# Side-chain preferences of a minibinder at a DUF6092 surface

A tryptophan, its broad indole ring available for both packing and hydrogen bonding, was the most distinctive residue of the site studied here. It belonged to a DUF6092 family protein from Bacillales, the target of a 73-residue minibinder. All structures and all effects on binding were computational predictions, with nothing measured experimentally.

Target sequence, possibly a single domain of the protein: MTTSDTGNDRNQCSTREDEREKLRDFVAYTLTSARGLYREPLSYGPMRMVDALEKALALIASCGLSDPTMDATLGIIRENRWRAGTDPVGFAKALDDATVQLVRITVADEENS

Starting binder sequence: MSEIDEELEEEFEDLIEELEELEEETSDPADKLELYYQIQHFRDVVEDPDLNNEHMKFLIEHVRHYLEEFRSQ

Co-folded model of the target and the binder:
Amino acid sequence: MTTSDTGNDRNQCSTREDEREKLRDFVAYTLTSARGLYREPLSYGPMRMVDALEKALALIASCGLSDPTMDATLGIIRENRWRAGTDPVGFAKALDDATVQLVRITVADEENS
Amino acid sequence: MSEIDEELEEEFEDLIEELEELEEETSDPADKLELYYQIQHFRDVVEDPDLNNEHMKFLIEHVRHYLEEFRSQ
């Protein structure tokens, strides 16, 4: 079995200029998303924030700063992402569960410091 | 492998083409920048490997609503 992997995976920022460009892109995405929410049903706001959260965590990972505990919290949200449109009550519950998990992580960190 | 109904894919692409035309016609710089990032967002979301037909219908409704609101301003 021959491997045909000819593409290189670019998981990380290679320079400070690359990091700045990605951060500017994230800022522009986030700002225009907030502006665009005036043209979307109010119920779509939480989904847009989850999309922004995913982009932020991907950026953090590309800079080598991943946190497995935060990644686990995102996993809960990803598993429920599409429910924003099909099951808003269930989506709200998923956001509550992820938030409670984050609170538990924060409390545990403070107790260990 | 994603198996999305061809009719849904066509409807989505038609809506995105309408947004791209609107972006070209829009002269307000803030509106134009918003359209640019919104179009990229919709194109990114449709590439989700877990996307199914129900998700696609939701996305189409979202794009349609956004387009209608943009035109009614």

The tryptophan, Trp82, lay on a target helix and met the loop between the binder's helices 2 and 3. Those helices ran across the target's Tyr44 and Thr32 toward its Arg35 and Arg39. Each candidate was made by changing the template, the best binder up to that point, and was then compared with it.

## The binder loop and the target's arginines

The first candidate changed leucine 51 to tyrosine and performed about as well as the template in silico. Leu51, in the binder's loop, had packed against the target's Trp82. The tyrosine found no consistent partner, and the binder's Asp48 lost its hydrogen bond to the indole. These contacts appeared dispensable, but the change was not retained.

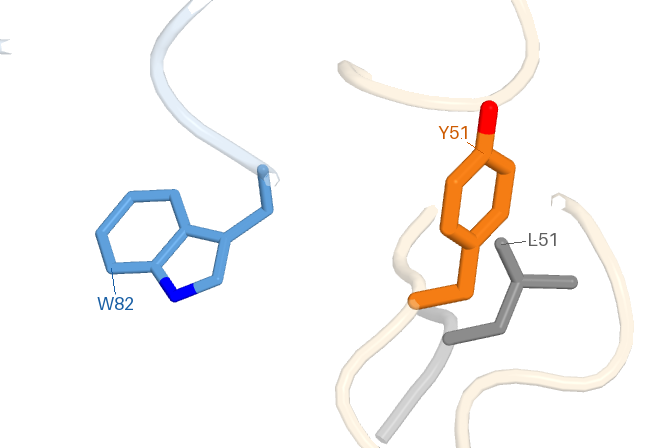
Leucine 51 to tyrosine beside the target's Trp82, with the old side chain in gray, the new one in orange and target residues in blue. Throughout, dashed lines are the polar contacts of just the one model drawn; some don't hold up in repeat predictions, and the text doesn't count them.

With glutamate 34 changed to arginine and glutamate 69 to alanine, the modelled interaction became far weaker. Glu34, on helix 2, had formed salt bridges with the target's Arg35 and Arg39, while Glu69, on helix 3, had rested against Arg39. The candidate could not be placed reliably on the target. Repulsion between arginines was a plausible cause, although the changes were not separated.

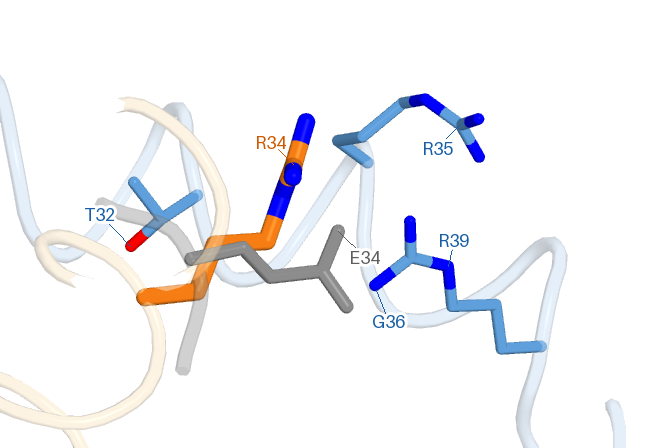
Glutamate 34 to arginine, with the target's Thr32, Arg35, Gly36 and Arg39.

Changing glutamate 34 to glutamine gave a candidate that underperformed in silico. The amide still touched the target's Thr32 and hydrogen-bonded to Arg35, but the salt bridges were gone, as were hydrogen bonds from the binder's Ala30, Gln38 and Asp48. Since glutamine is close to glutamate in size, the negative charge was probably what mattered. Glu34 stayed.

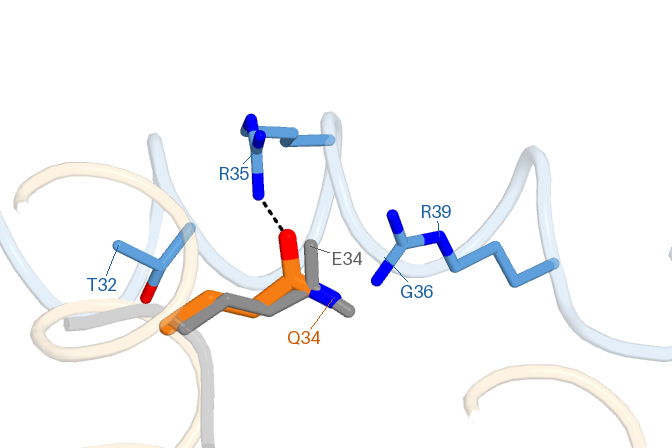
Glutamate 34 to glutamine among the target's Thr32, Arg35, Gly36 and Arg39.

## The helical faces from Arg39 to Tyr44

When phenylalanine 70 was changed to leucine, the modelled interaction grew stronger. Both side chains, near the end of helix 3, packed against the target's Arg39, so the contacts did not explain the gain. A compact branched group may have fitted the arginine's aliphatic stem more comfortably than a ring. This candidate became the template.

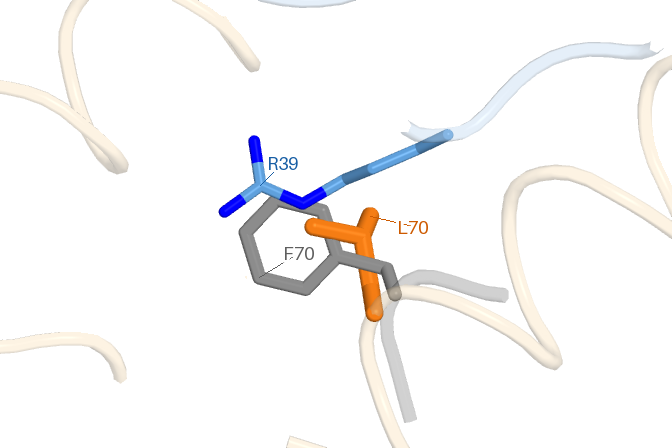
Phenylalanine 70 to leucine next to the target's Arg39.

The next candidate changed leucine 70 to methionine and underperformed in silico. Methionine also reached the target's Arg39, but the binder's His62 lost its hydrogen bond to the target's Glu40. Hydrophobicity alone seemed insufficient at position 70, where leucine's shape and lower flexibility may have helped. Leucine was kept.

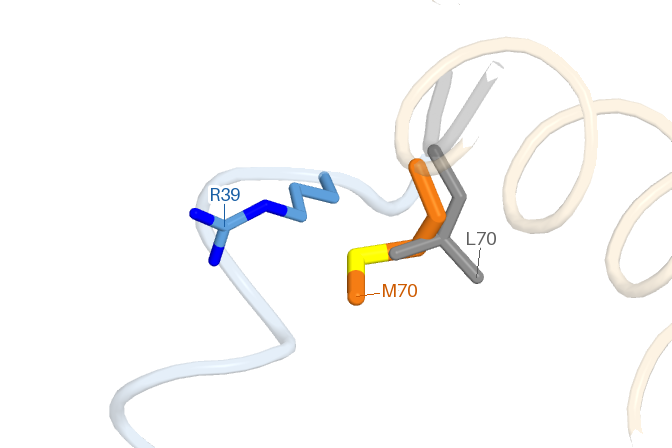
Leucine 70 to methionine next to the target's Arg39.

Changing tyrosine 37 to phenylalanine and phenylalanine 58 to proline weakened the modelled interaction. On helix 2, the new ring still lay against the target's Ala28, Tyr29 and Thr32 but had no hydroxyl to bond with Asp25. On helix 3, proline gave up the packing of Phe58 against the target's Tyr44 and Gly85, and may also have strained the helix. Either change could have been responsible, and neither was kept.

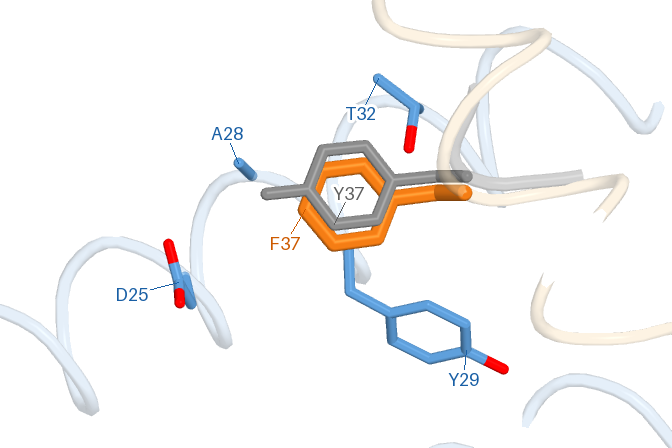
Tyrosine 37 to phenylalanine, with the target's Asp25, Ala28, Tyr29 and Thr32.

A candidate with histidine 62 changed to valine outperformed the template in silico. The histidine, on helix 3, had hydrogen-bonded to the target's Glu40 and packed against Pro41 and Tyr44. Valine retained only the contacts with Pro41 and Tyr44, and the binder's Phe42 and Leu59 now reached that tyrosine too. A smaller nonpolar residue probably let the helices close around the ring, outweighing the lost hydrogen bond and the loss of a salt bridge from the binder's Asp28 to the target's Arg35. Val62 was carried forward.

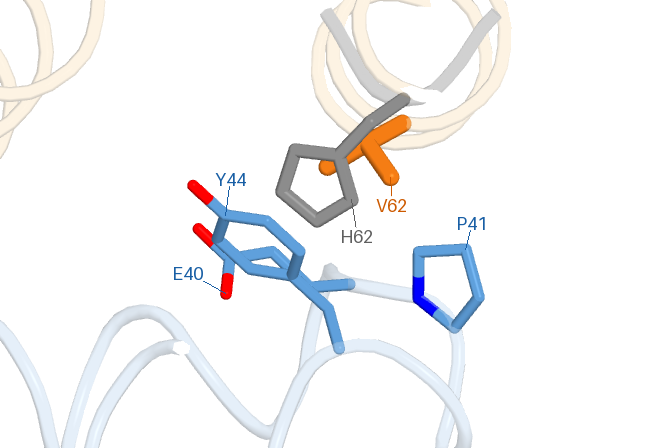
Histidine 62 to valine, with the target's Glu40, Pro41 and Tyr44.

After glutamate 34 was changed to glycine and phenylalanine 42 to methionine, the modelled interaction was weaker. Glycine only grazed the target's Thr32 and could not pair with the arginines, whereas methionine, also on helix 2, preserved the packing against the target's Tyr44. New hydrogen bonds from the binder's His65 and Tyr66 to the backbone of the target's Arg39 did not compensate. The missing carboxylate was the likelier cause, though it was not isolated here.

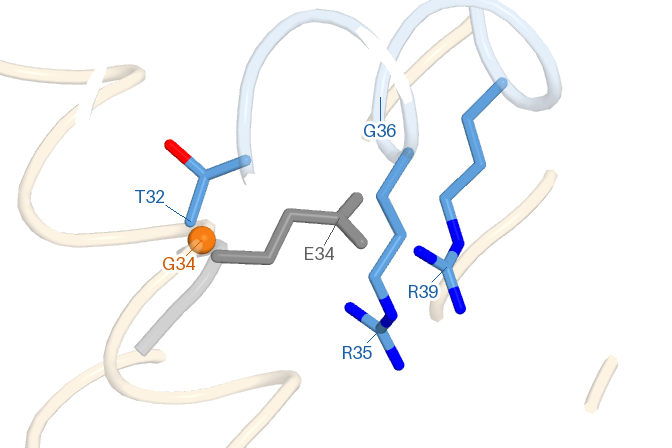
Glutamate 34 to glycine, with the target's Thr32, Arg35, Gly36 and Arg39.

## The flanks around Asp25 and Trp82

Glutamine 40 to arginine, combined with histidine 55 to phenylalanine, made the modelled interaction stronger. On helix 2, Gln40 had lacked a regular partner, but arginine formed a salt bridge with the target's Asp25. On helix 3, phenylalanine kept the histidine's contact with the target's Trp82 and extended it to Met47, a suitably nonpolar neighbour. The binder's Asp50 also settled against Trp82, while its Asp31 and Asp48 lost polar bonds to Arg39 and Trp82, respectively. The gain could not be assigned to either change, and both entered the template.

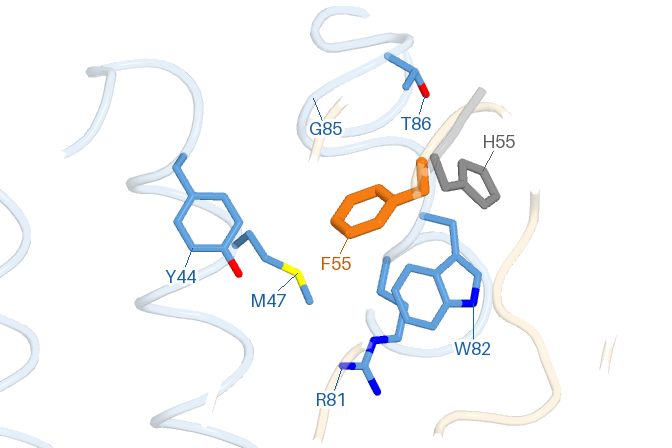
Histidine 55 to phenylalanine, with target residues including Tyr44, Met47, Arg81 and Trp82.

With tyrosine 37 changed to aspartate, the candidate underperformed in silico. The tyrosine had spanned the target's Asp25, Ala28, Tyr29 and Thr32, whereas aspartate reached only Thr32. It hydrogen-bonded there, and the binder's His41 gained a bond to the target's Tyr29, but these apparently could not replace the ring's packing and the hydroxyl's bond to Asp25. Tyr37 remained.

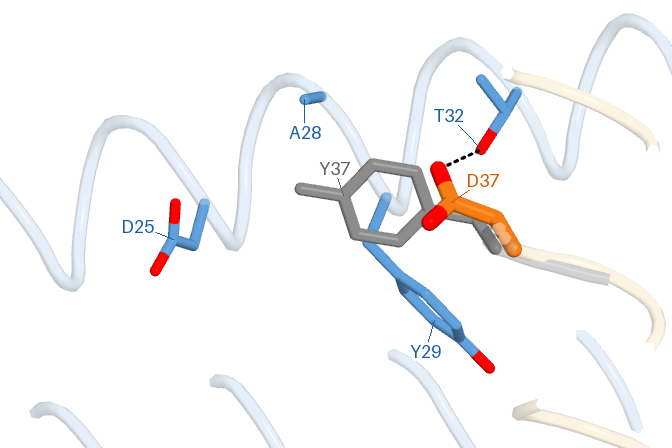
Tyrosine 37 to aspartate beside the target's Asp25, Ala28, Tyr29 and Thr32.

Changing leucine 51 to isoleucine and histidine 65 to glutamine left the modelled interaction essentially unchanged. Isoleucine packed against the target's Trp82 as leucine had. Glutamine, on helix 3, kept the contact with the target's Pro41 but not with Glu40. The pair was tolerated but not adopted.

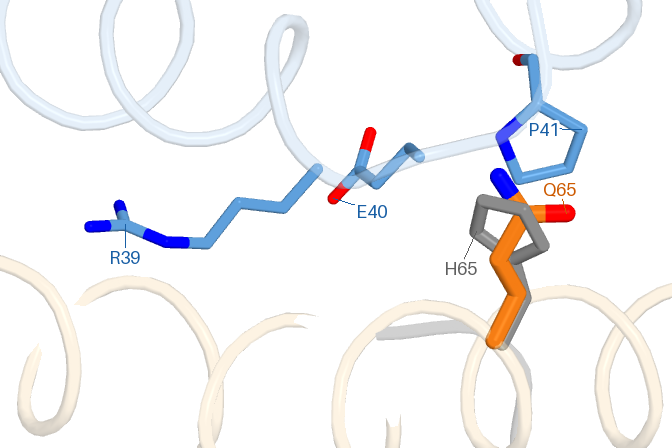
Histidine 65 to glutamine near the target's Arg39, Glu40 and Pro41.

A candidate that changed aspartate 50 to glutamate and tyrosine 66 to tryptophan underperformed in silico. In the binder's loop, Glu50 still touched the target's Trp82 but lacked the backbone hydrogen bond. On helix 3, Trp66 added the target's Glu40 to the existing contact with Arg39, and the binder's Gln38 exchanged its bond to Glu40 for one to the backbone of the target's Thr32. The larger ring may have displaced its neighbours, but this pair alone could not establish that.

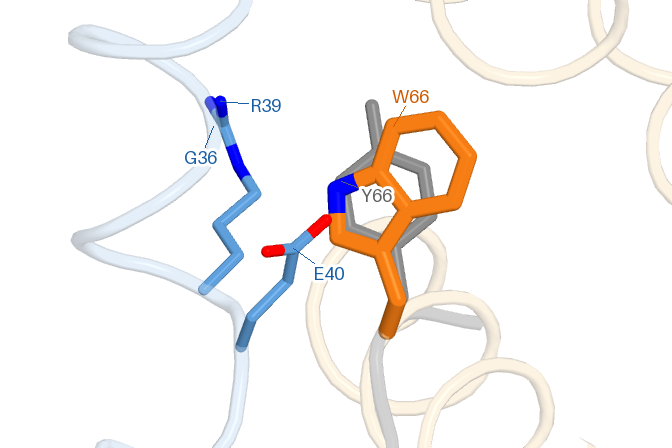
Tyrosine 66 to tryptophan, with the target's Gly36, Arg39 and Glu40.

## Along helix 3 and its neighbouring contacts

Changing glutamate 54 to proline made little difference in silico. Both residues packed against the target's Thr86. The position lay near the start of helix 3, where proline is often accommodated, and its charge seemed unnecessary. The template kept glutamate.

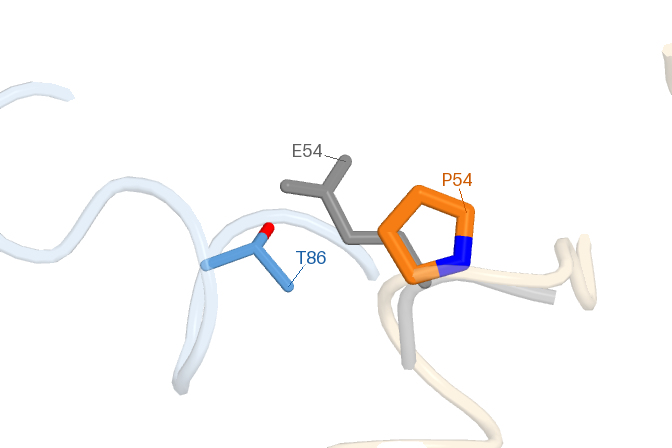
Glutamate 54 to proline beside the target's Thr86.

The modelled interaction for glutamate 34 to alanine, together with leucine 59 to phenylalanine, was weaker. Alanine still touched the target's Thr32 and Arg35 but formed no salt bridges. Phe59, on helix 3, remained against the target's Tyr44, while the binder's Phe42 lost that contact and its Leu33 and Phe58 lost those with Thr32 and Ser43. Crowding by the new ring was possible, but the result also matched every other removal of the Glu34 charge.

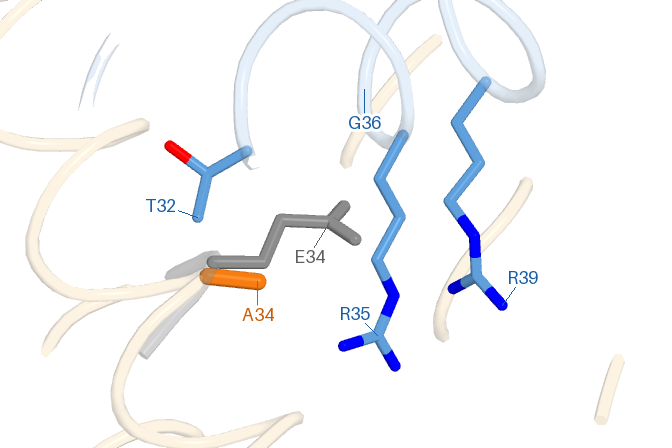
Glutamate 34 to alanine, with the target's Thr32, Arg35, Gly36 and Arg39.

Changing serine 72 to alanine produced a candidate level with the template in silico. Neither residue, at the end of helix 3, engaged the target consistently. The binder's Glu54 lost its contact with the target's Thr86 at no evident cost, and serine was retained.

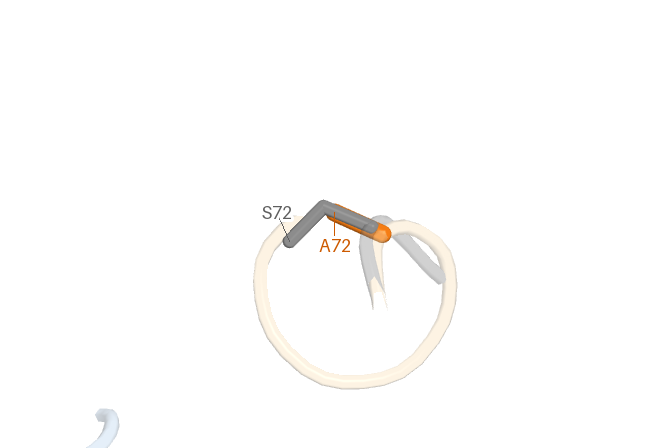
Serine 72 to alanine, with no target residue close enough to be shown.

When aspartate 50 was changed to glutamate on its own, the modelled interaction held steady. Both the packing and the backbone hydrogen bond to the target's Trp82 survived. This suggested that Trp66, alone or in combination, had caused the earlier pair's decline. The template stayed as it was.

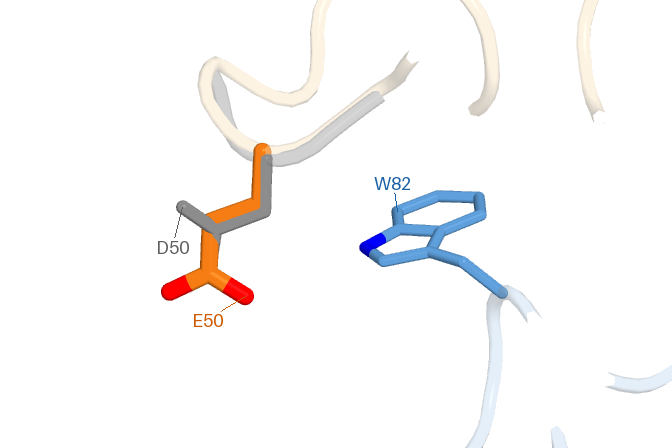
Aspartate 50 to glutamate beside the target's Trp82.

Histidine 65 to glutamine, made singly, neither outperformed nor underperformed the template in silico. Glutamine again touched the target's Pro41 without reaching Glu40, so the histidine's extra contact probably contributed little. The change was not carried forward.

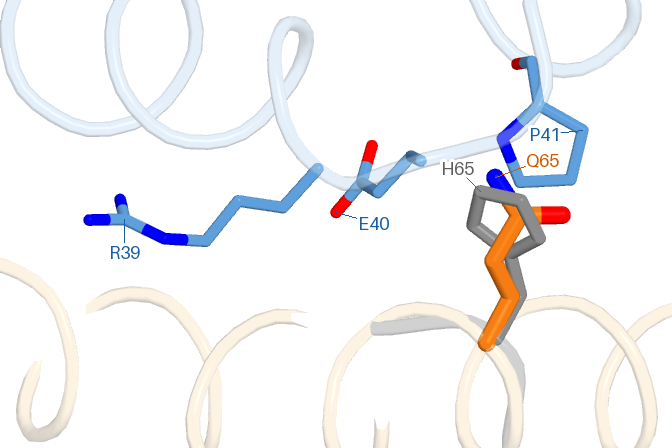
Histidine 65 to glutamine, with the target's Arg39, Glu40 and Pro41.

With glutamate 69 changed to glutamine, the modelled interaction stayed much the same. Both residues packed against the target's Arg39 without a salt bridge, so charge appeared to matter far less here than at position 34. This further implicated Arg34 in the earlier steep decline, although Ala69 was never tested alone. Glutamate was left in place.

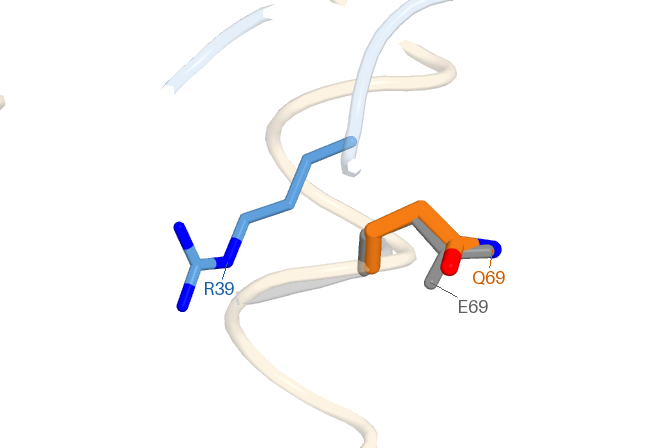
Glutamate 69 to glutamine next to the target's Arg39.

Changing aspartate 50 to methionine gave a candidate that matched the template in silico. Methionine packed against the target's Trp82 without the backbone hydrogen bond, suggesting that this loop position needed neither that bond nor a charge. It was not adopted.

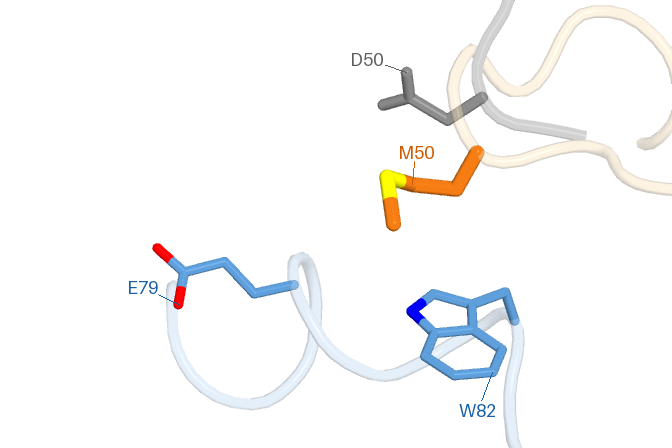
Aspartate 50 to methionine near the target's Glu79 and Trp82.

## The preferences of the site

The best design combined glutamine 40 to arginine, histidine 55 to phenylalanine, histidine 62 to valine and phenylalanine 70 to leucine. It far outperformed the starting binder in silico, and its interface was predicted with confidence.

Final binder sequence: MSEIDEELEEEFEDLIEELEELEEETSDPADKLELYYQIRHFRDVVEDPDLNNEFMKFLIEVVRHYLEELRSQ

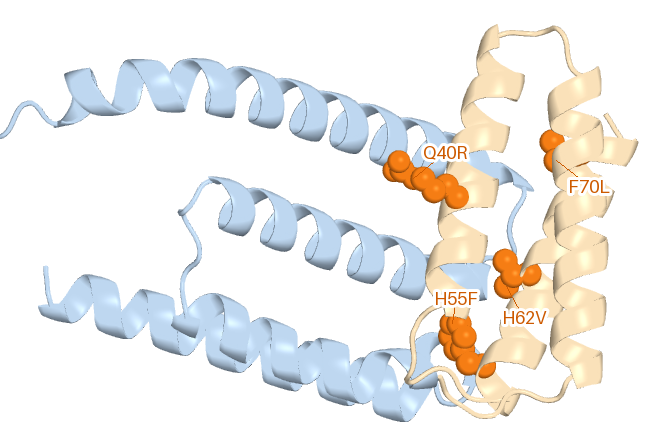
The final complex, with the target in pale blue, the binder in pale orange and side chains that differed from the start as orange spheres.

The predictions favored a binder with complementary charges on helix 2 and close nonpolar packing along helix 3. Glutamate was preferred at binder position 34, facing the target's Arg35 and Arg39, and tyrosine at 37, covering the target's Ala28, Tyr29 and Thr32 while bonding to Asp25. Arginine at 40, also facing Asp25, and phenylalanine at 55, against the target's Met47 and Trp82, were favored as a pair. A small nonpolar valine at 62 suited the target's Tyr44, which the binder's Phe42, Phe58 and Leu59 also surrounded, and leucine at 70 suited the target's Arg39.

Binder positions 50, 51, 54, 65, 69 and 72 tolerated the alternatives tried, with no predicted gain. The predictions argued against removing or reversing the charge at 34, and against aspartate at 37 or methionine at 70. Less certainly, since they were tested only in pairs, they also discouraged proline at 58 and added bulk at 59 or 66.